# An antibody Fv against a Sphingomonas nuclear transport factor 2 family protein

The target was a nuclear transport factor 2 family protein from Sphingomonas: MADRDAVLAAIDAAYAARKRGDKEALATHFAPDATFRVVGRSDVMGFDVGPVDALGAINELIDLFTFHEMERLHAAVSDHTAFVHLRIEVSARGGGRDVTEICDIWTLDDELKTVSLVEFADTATMAQMAASAMAAG

The starting Fv, numbered sequentially along each chain, was: VH: EVQLQQFGAELVKPGASVKISCKASGYDFTDTVIDWVKQSHGKSLEWIGDINLDYGDTVYNQKFKGKATLTVDKSSSTAYMELRSLTSEDTAIYYCARLGRFGFEHWGQGTSVTVSS VL: DIVMTQSPSSLSVSAGEKVTMSCKSSQSLYLLFLGVHALAWYQQKPGQPPKLLISGASDRASGVPDRFTGSGSGTDFTLTISSVQAEDLAVYYCQNVIPIPLTFGAGTKLELK

A model of the two together, with the target as the first chain:
């Protein structure tokens, strides 16, 4: 059984790197073939929800969305799987700020590197923010 | 019509600082982001960073951290860029621009900064 | 940083001729989530700021004549002017518009013979 505190410490460090927009620091938390997926339908949301290569996808999200504030509301850990519920204040590039919530499902290997990240997000807000940035002016 | 107003020229000495402005006008600029771009004589364009006029949130090109400071006066819809510790390498035209539809649709006329002893 | 490489550095053509210029990026500019290319083209005439011509690699900006066409994908992009006019004399720049830091090519200068 993985140590709950060690699992959450690794995930908290990954979130800190994400908040800073630090692509290099964030990369150290992922296994080479890690995958990322946003839960939803690409044809409804207007963007590709994955699964895709995690580092490429997350780096694109760093370039598109700035996290101004992040607050962990809840977390549950079962062995190497963590369910993390966050409130975030976020802005899209070229747009304004909004407050929303996400739930991330992290699956880690024995070295506490992420092998899979599945994100439940407010995809209506995300799609609207992305569309507003593209239509700004 | 959106307009970004910049004023023409600053002559400054090495080691000094200069603060240049970009006034946005035309209509509601809620959630407007202003980008700054440097163009040295005979060289390409370099992105410096951007600032949100409402919130003052900034993103910098790492190359310009410590050189440039972006600020905003929300009440006048004016973005400012301060360049500090000026050297001859800072001699350039500095543009402000506004992002739209995956490109800079609106540009100021530029402010020429000349660093000379 | 994404390096944007433009070629040729200059072109000299007669009015009415077709012109093609290249922009290559050191990394793919295809945005996985947005499904577009983060590539813009600008025209800059002497003493003027740049003017947006093309966004999303192929979408003409408002007021840009039909003779300007952007194409390409991934890392290889092309700007074509189907019939060059005198007012098209300028330097043309491509730009990475989303991956930070935003970067520009060195430009292609268009001249009339």
């Amino acid at each position: 059984m993985a140590d709950r505190d060690a699992v959450l410490a690794a995930i908290d460090a990954a979130y800190a790197a994400r908040k800073r927009g630090d692509k290099e620091a964030l990369a150290t938390h992922f296994a080479p073939d890690a995958t990322f997926r946003v839960v939803g339908r690409s044809d409804v949301m207007g963007f590709d929800v994955g699964p895709v290569d995690a580092l490429g996808a997350i780096n694109e999200l760093i370039d598109l969305f700035t996290f101004h504030e992040m607050e962990r509301l809840h977390a549950a850990v079962s062995d190497h799987t963590a369910f993390v519920h966050l409130r975030i204040e976020v802005s899209a590039r070229g747009g304004g700020r909004d407050v929303t919530e996400i739930c991330d499902i992290w699956t880690l290997d024995d070295e506490l590197k992420t092998v899979s990240l599945v994100e439940f997000a407010d995809t209506a807000t995300m799609a609207q923010m992305a569309a507003s940035a593209m239509a700004a002016g | 019509e959106v307009q970004l107003q910049q004023f023409g020229a600053e002559l400054v000495k090495p080691g000094a600082s200069v603060k240049i402005s970009c006034k946005a006008s035309g209509y509601d600029f809620t959630d407007t982001v202003i980008d700054w771009v440097k163009q040295s004589h005979g060289k390409s364009l370099e992105w410096i960073g951007d600032i949100n006029l409402d919130y003052g949130d900034t993103v910098y090109n790492q190359k310009f951290k410590g050189k440039a400071t972006l600020t905003v006066d929300k009440s006048s819809s004016t973005a400012y860029m301060e360049l500090r510790s000026l050297t001859s390498e800072d001699t350039a035209i500095y543009y402000c621009a506004r992002l739209g539809r995956f490109g800079f649709e609106h540009w100021g006329q530029g402010t020429s900064v000349t660093v000379s002893s | 940083d994404i390096v944007m490489t433009q070629s040729p550095s200059s072109l000299s053509v007669s009015a009415g001729e077709k012109v093609t210029m290249s922009c290559k990026s050191s990394q793919s500019l295809y945005l996985l989530f947005l499904g577009v290319h983060a590539l813009a083209w600008y025209q800059q005439k002497p003493g003027q700021p740049p003017k947006l011509l093309i966004s999303g690699a192929s979408d003409r900006a408002s007021g840009v004549p039909d003779r300007f066409t952007g194409s390409g994908s991934g890392t290889d992009f092309t700007l074509t002017i189907s019939s060059v006019q005198a007012e098209d004399l300028a330097v043309y720049y491509c730009q990475n518009v989303i991956p930070i830091p935003l970067t520009f090519g060195a430009g292609t200068k268009l001249e009339l013979k």

All structures and effects of sequence changes were inferred from a predictive model, not measured.

## The light chain at the target helix

With phenylalanine in place of light-chain Leu32 and glycine in place of light-chain Leu34, the binder was predicted to hold the target far less firmly. The leucines had rested against target Ala57 and Leu64, respectively. The variant could not be placed reliably, so crowding by phenylalanine and loosening by glycine remained conjectures.

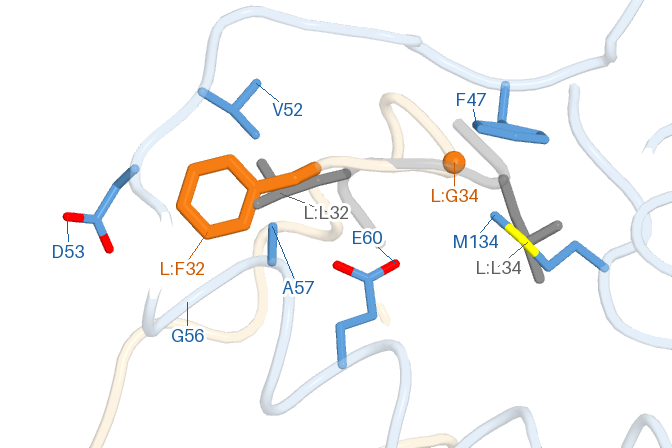
Light-chain Phe32 and Gly34 (orange) replacing leucines (gray), with target Ala57, Glu60 and Met134 (blue). Here and below, any dashes link polar atoms that lie close in one sampled model; only those that persist from model to model count as bonds in the text.

Given histidine in place of light-chain Phe33 and asparagine in place of light-chain Leu34, the binder was expected to bind far worse. Phe33 had nestled among target residues including Phe36, Phe47 and Leu61. No dependable complex emerged; polar side chains probably suited this oily surface poorly.

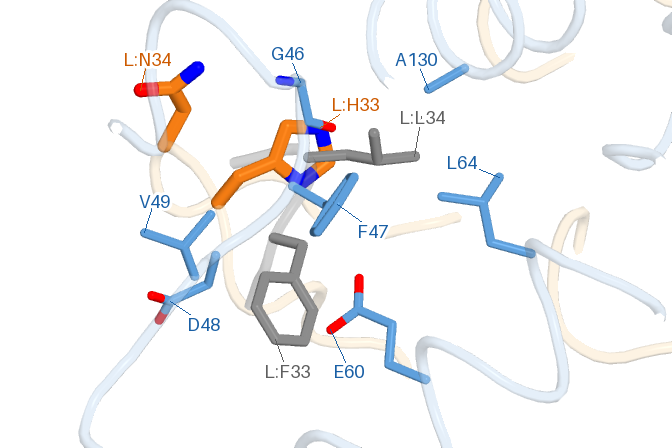
The swaps to light-chain His33 and Asn34, with target Phe47, Glu60 and Leu64.

## Around target Gly95 to Arg97

Predicted affinity with asparagine in place of heavy-chain Asp31 and alanine in place of light-chain Pro99 was about unchanged. Asn31 still lay against target Gly95 and Gly96, suggesting that this contact needed no charge. Ala99, like the proline, only grazed target Asp63.

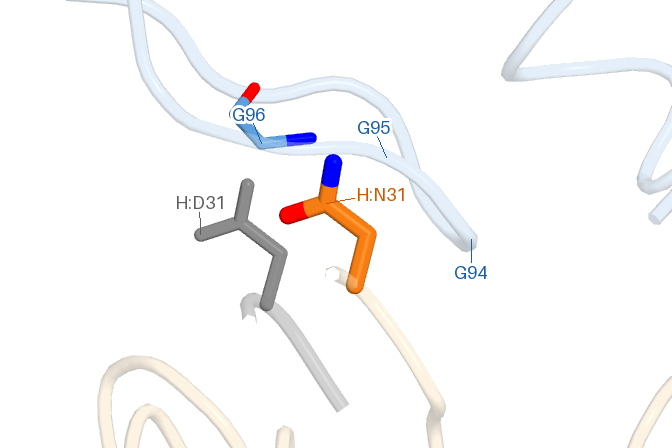
The swap to heavy-chain Asn31, with target Gly95 and Gly96.

As for histidine in place of heavy-chain Asp31 and isoleucine in place of heavy-chain Phe102, modelled binding was essentially unaffected. His31 kept the glycine contacts. Ile102 lost the ring's contact with target Met134, but light-chain Leu34 now reached that methionine, perhaps compensating. The starting design remained the incumbent, the best so far.

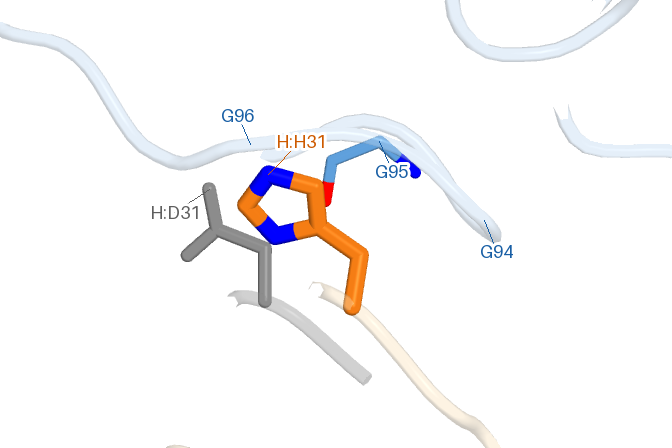
The swap to heavy-chain His31, with target Gly95 and Gly96.

Glutamate in place of heavy-chain Tyr55 and glutamine in place of light-chain Leu34 rendered the binder, by prediction, far less potent than the incumbent. Tyr55 had leaned on target Arg97, and Leu34 on target Leu64. Although glutamate can pair with arginine, no trustworthy arrangement appeared, possibly because both swaps removed nonpolar surface.

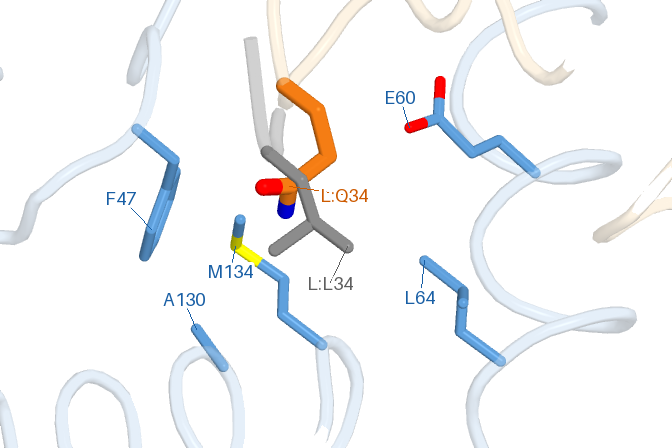
The swap to light-chain Gln34, with target Leu64 and Met134.

## Around target Asp63, Arg93 and Met134

In this model, methionine in place of light-chain Leu31 and leucine in place of light-chain Ile100 appeared to leave the binder better at binding. Met31 preserved the packing against target Glu60. Leu100 settled against target Asp63, which isoleucine had merely brushed, so branching farther from the backbone may have fitted better. Neither swap was tested alone, and both entered the new incumbent.

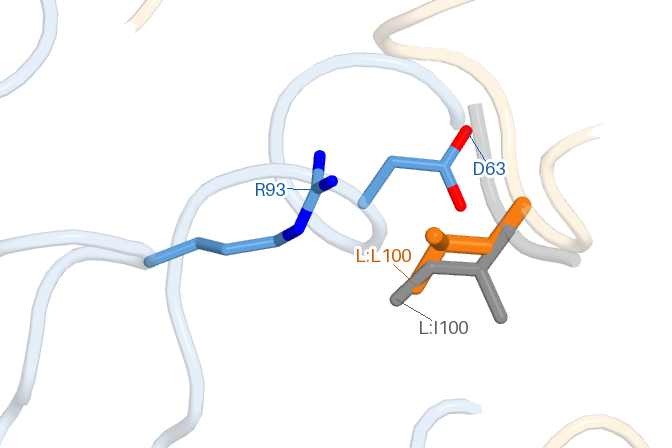
The swap to light-chain Leu100, with target Asp63 and Arg93.

With histidine in place of heavy-chain Tyr55 and glycine in place of light-chain Pro99, the computed hold on the target was far weaker. Tyr55 had covered target Gly96 and Arg97, while Pro99 scarcely met target Asp63. A smaller ring or a floppier loop could have been responsible, but no reliable structure distinguished them.

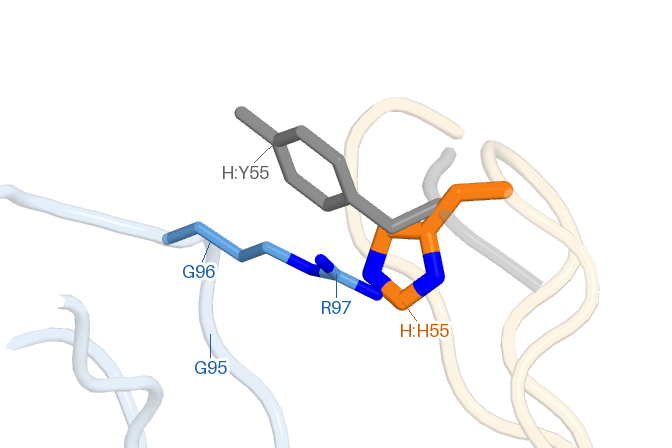
The swap to heavy-chain His55, with target Gly96 and Arg97.

Given tyrosine in place of heavy-chain Phe102 and isoleucine in place of light-chain Leu102, the binder was expected to bind much as before. Tyr102 only skimmed target Met134, where phenylalanine had packed, while Ile102 maintained the contact with target Arg93. Gains elsewhere, including heavy-chain Asp57 against target His68, may have balanced the loss. Neither swap was kept.

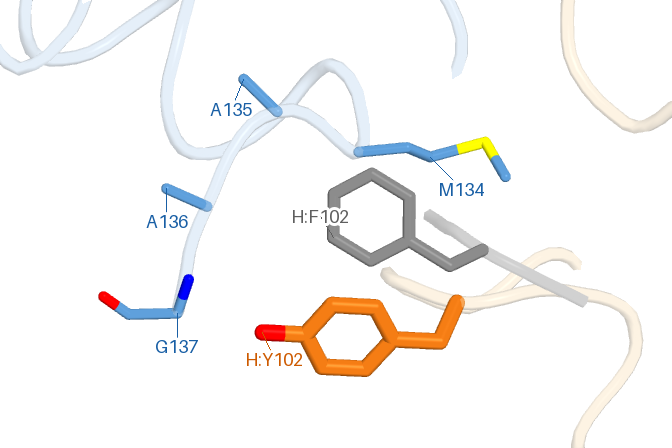
The swap to heavy-chain Tyr102, with target Met134 and Ala136.

Predicted affinity with isoleucine in place of heavy-chain Arg101 and glutamine in place of light-chain Ile98 was greatly reduced. Arg101 had lightly touched target Met134 and Ala135; Ile98 had rested on target Leu64 and hydrogen-bonded through its backbone to target Arg93. The variant's placement was uncertain, but losing a nonpolar partner for Leu64 was a plausible cost.

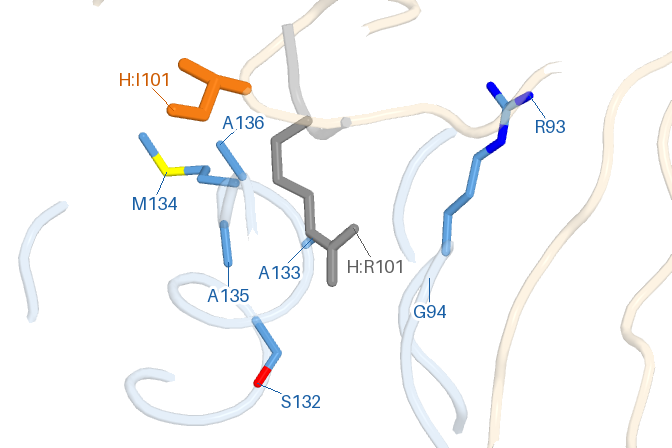
The swap to heavy-chain Ile101, with target Met134 and Ala135.

As for tyrosine in place of heavy-chain Phe102 and glutamate in place of light-chain Leu100, modelled binding suffered badly. No credible complex formed. Since this tyrosine had been tolerated in another pairing, suspicion fell on glutamate, whose negative charge could repel target Asp63, the leucine's former partner.

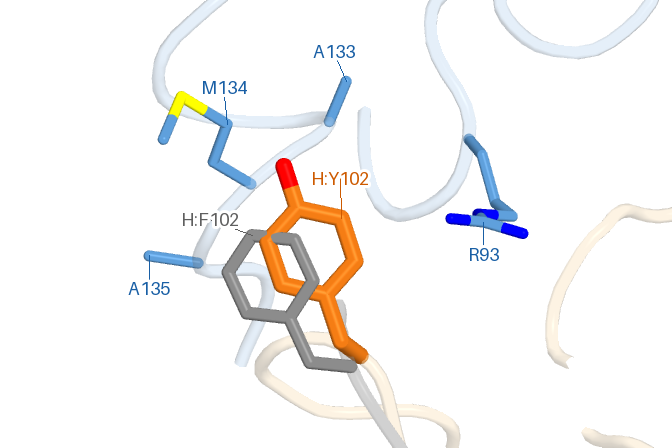
The swap to heavy-chain Tyr102, with target Arg93 and Met134.

## Between the target's Asp48 loop and its helix

Threonine in place of heavy-chain Arg101 and valine in place of light-chain Phe33 rendered the binder less potent than the incumbent in the prediction. Thr101 gained a backbone hydrogen bond with target Met134. Val33 kept the backbone bonds to target Asp48 and Glu60 but no longer reached target Phe36 or Val38. Short and branched near the backbone, valine may have filled this pocket poorly.

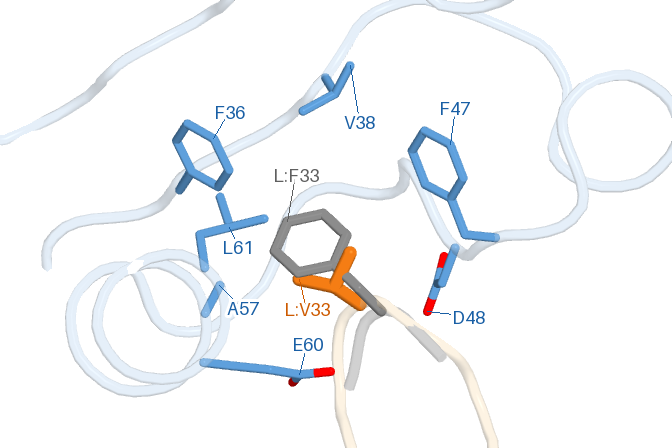
The swap to light-chain Val33, with target Phe36, Phe47 and Leu61.

In this model, phenylalanine in place of heavy-chain Val33 and tryptophan in place of light-chain Phe33 appeared to leave the binder far worse at binding. The valine had sat against target Gly94, and the light-chain ring within the pocket. Either enlargement might have caused crowding, though the complex was too uncertain to tell.

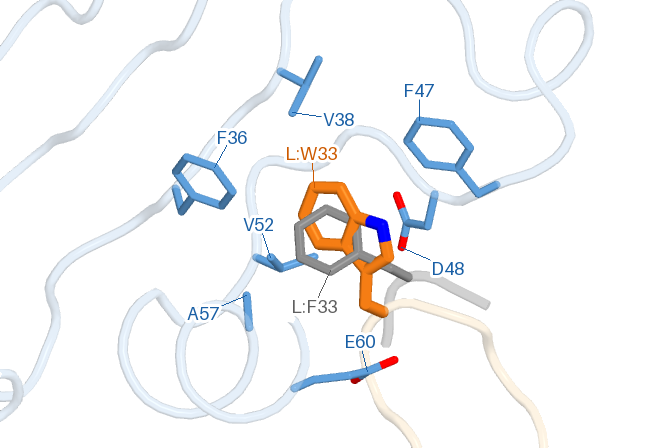
The swap to light-chain Trp33, with target Phe36, Val38 and Phe47.

With serine in place of heavy-chain Thr32 and leucine in place of light-chain Phe33, the binder was predicted to hold the target far more firmly. Neither Thr32 nor Ser32 steadily touched the target. Leu33 retained the backbone bonds and the packing against target Ala57, Glu60 and Leu61, but gave up target Phe36, Val38 and Phe47. Light-chain Leu100 gained contact with target Arg93.

The light-chain Val33 variant had shown similar contacts, so these alone did not explain the gain. Leucine's shape may have fitted better, or serine may have helped indirectly. Both swaps were carried forward.

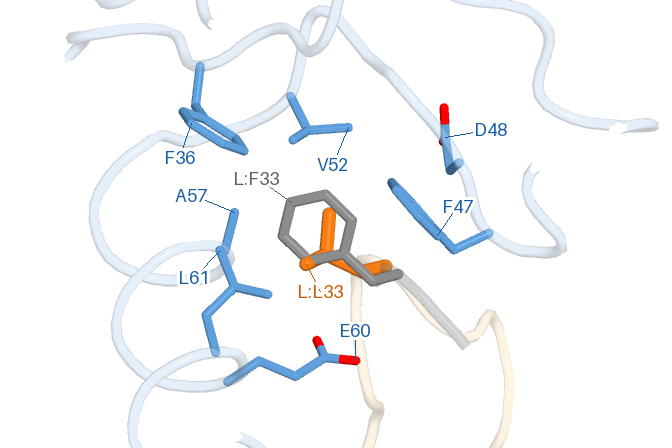
The swap to light-chain Leu33, with target Asp48, Ala57, Glu60 and Leu61.

Given arginine in place of heavy-chain Asp31 and asparagine in place of light-chain Leu32, the binder was expected to bind far worse than this incumbent. Arg31 lost the packing against target Gly95 and only grazed target Asp98. Asn32 added a hydrogen bond to target Glu60 but surrendered leucine's packing against target Val52, Asp53, Gly56 and Ala57.

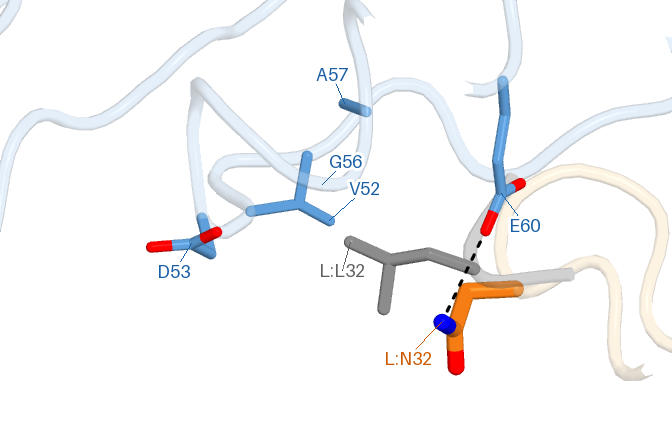
The swap to light-chain Asn32, with target Val52, Ala57 and Glu60.

Predicted affinity with isoleucine in place of heavy-chain Leu99 and asparagine in place of light-chain Leu32 was sharply reduced. Ile99, like leucine, hardly engaged target Arg93, while Asn32 again traded packing for a hydrogen bond. Similar losses with different partner swaps suggested that this trade was the problem.

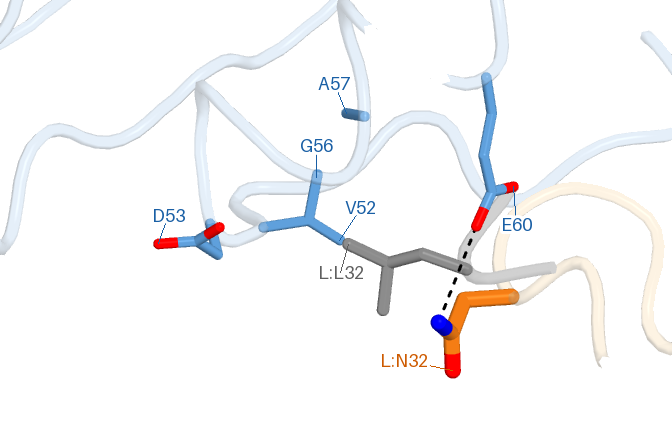
The swap to light-chain Asn32, with target Asp53, Gly56 and Glu60.

## The whole interface

The best design carried heavy-chain Ser32 and light-chain Met31, Leu33 and Leu100. It was predicted to bind far better than the starting Fv, with moderate confidence in its interface.

Its sequence was: VH: EVQLQQFGAELVKPGASVKISCKASGYDFTDSVIDWVKQSHGKSLEWIGDINLDYGDTVYNQKFKGKATLTVDKSSSTAYMELRSLTSEDTAIYYCARLGRFGFEHWGQGTSVTVSS VL: DIVMTQSPSSLSVSAGEKVTMSCKSSQSLYMLLLGVHALAWYQQKPGQPPKLLISGASDRASGVPDRFTGSGSGTDFTLTISSVQAEDLAVYYCQNVIPLPLTFGAGTKLELK

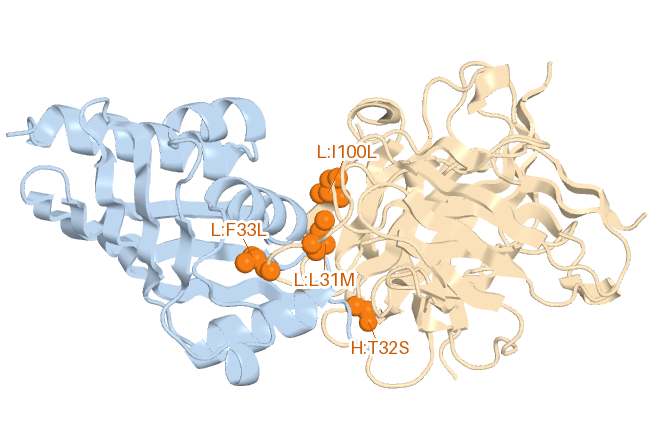
The final complex, with the target pale blue, the binder pale orange and the changed side chains as orange spheres.

The predictions favored a nonpolar light-chain loop along the target helix: Met31, Leu32, Leu33 and Leu34, with backbone hydrogen bonds to target Asp48 and Glu60. They also favored aliphatic side chains at light-chain positions 98, 100 and 102, against target Leu64, Asp63 and Arg93. Heavy-chain Val33 lay against target Gly94, while heavy-chain Tyr55 and Asp57 offered target Arg97 a ring and a salt bridge. Heavy-chain positions 31 and 102 tolerated some variation.

Because swaps came in pairs, the warnings remained inferences. The predictions argued against polar residues at light-chain positions 32 to 34 and 98, glycine in the light-chain contact loops, a negative charge facing target Asp63, and extra bulk at position 33 of either chain.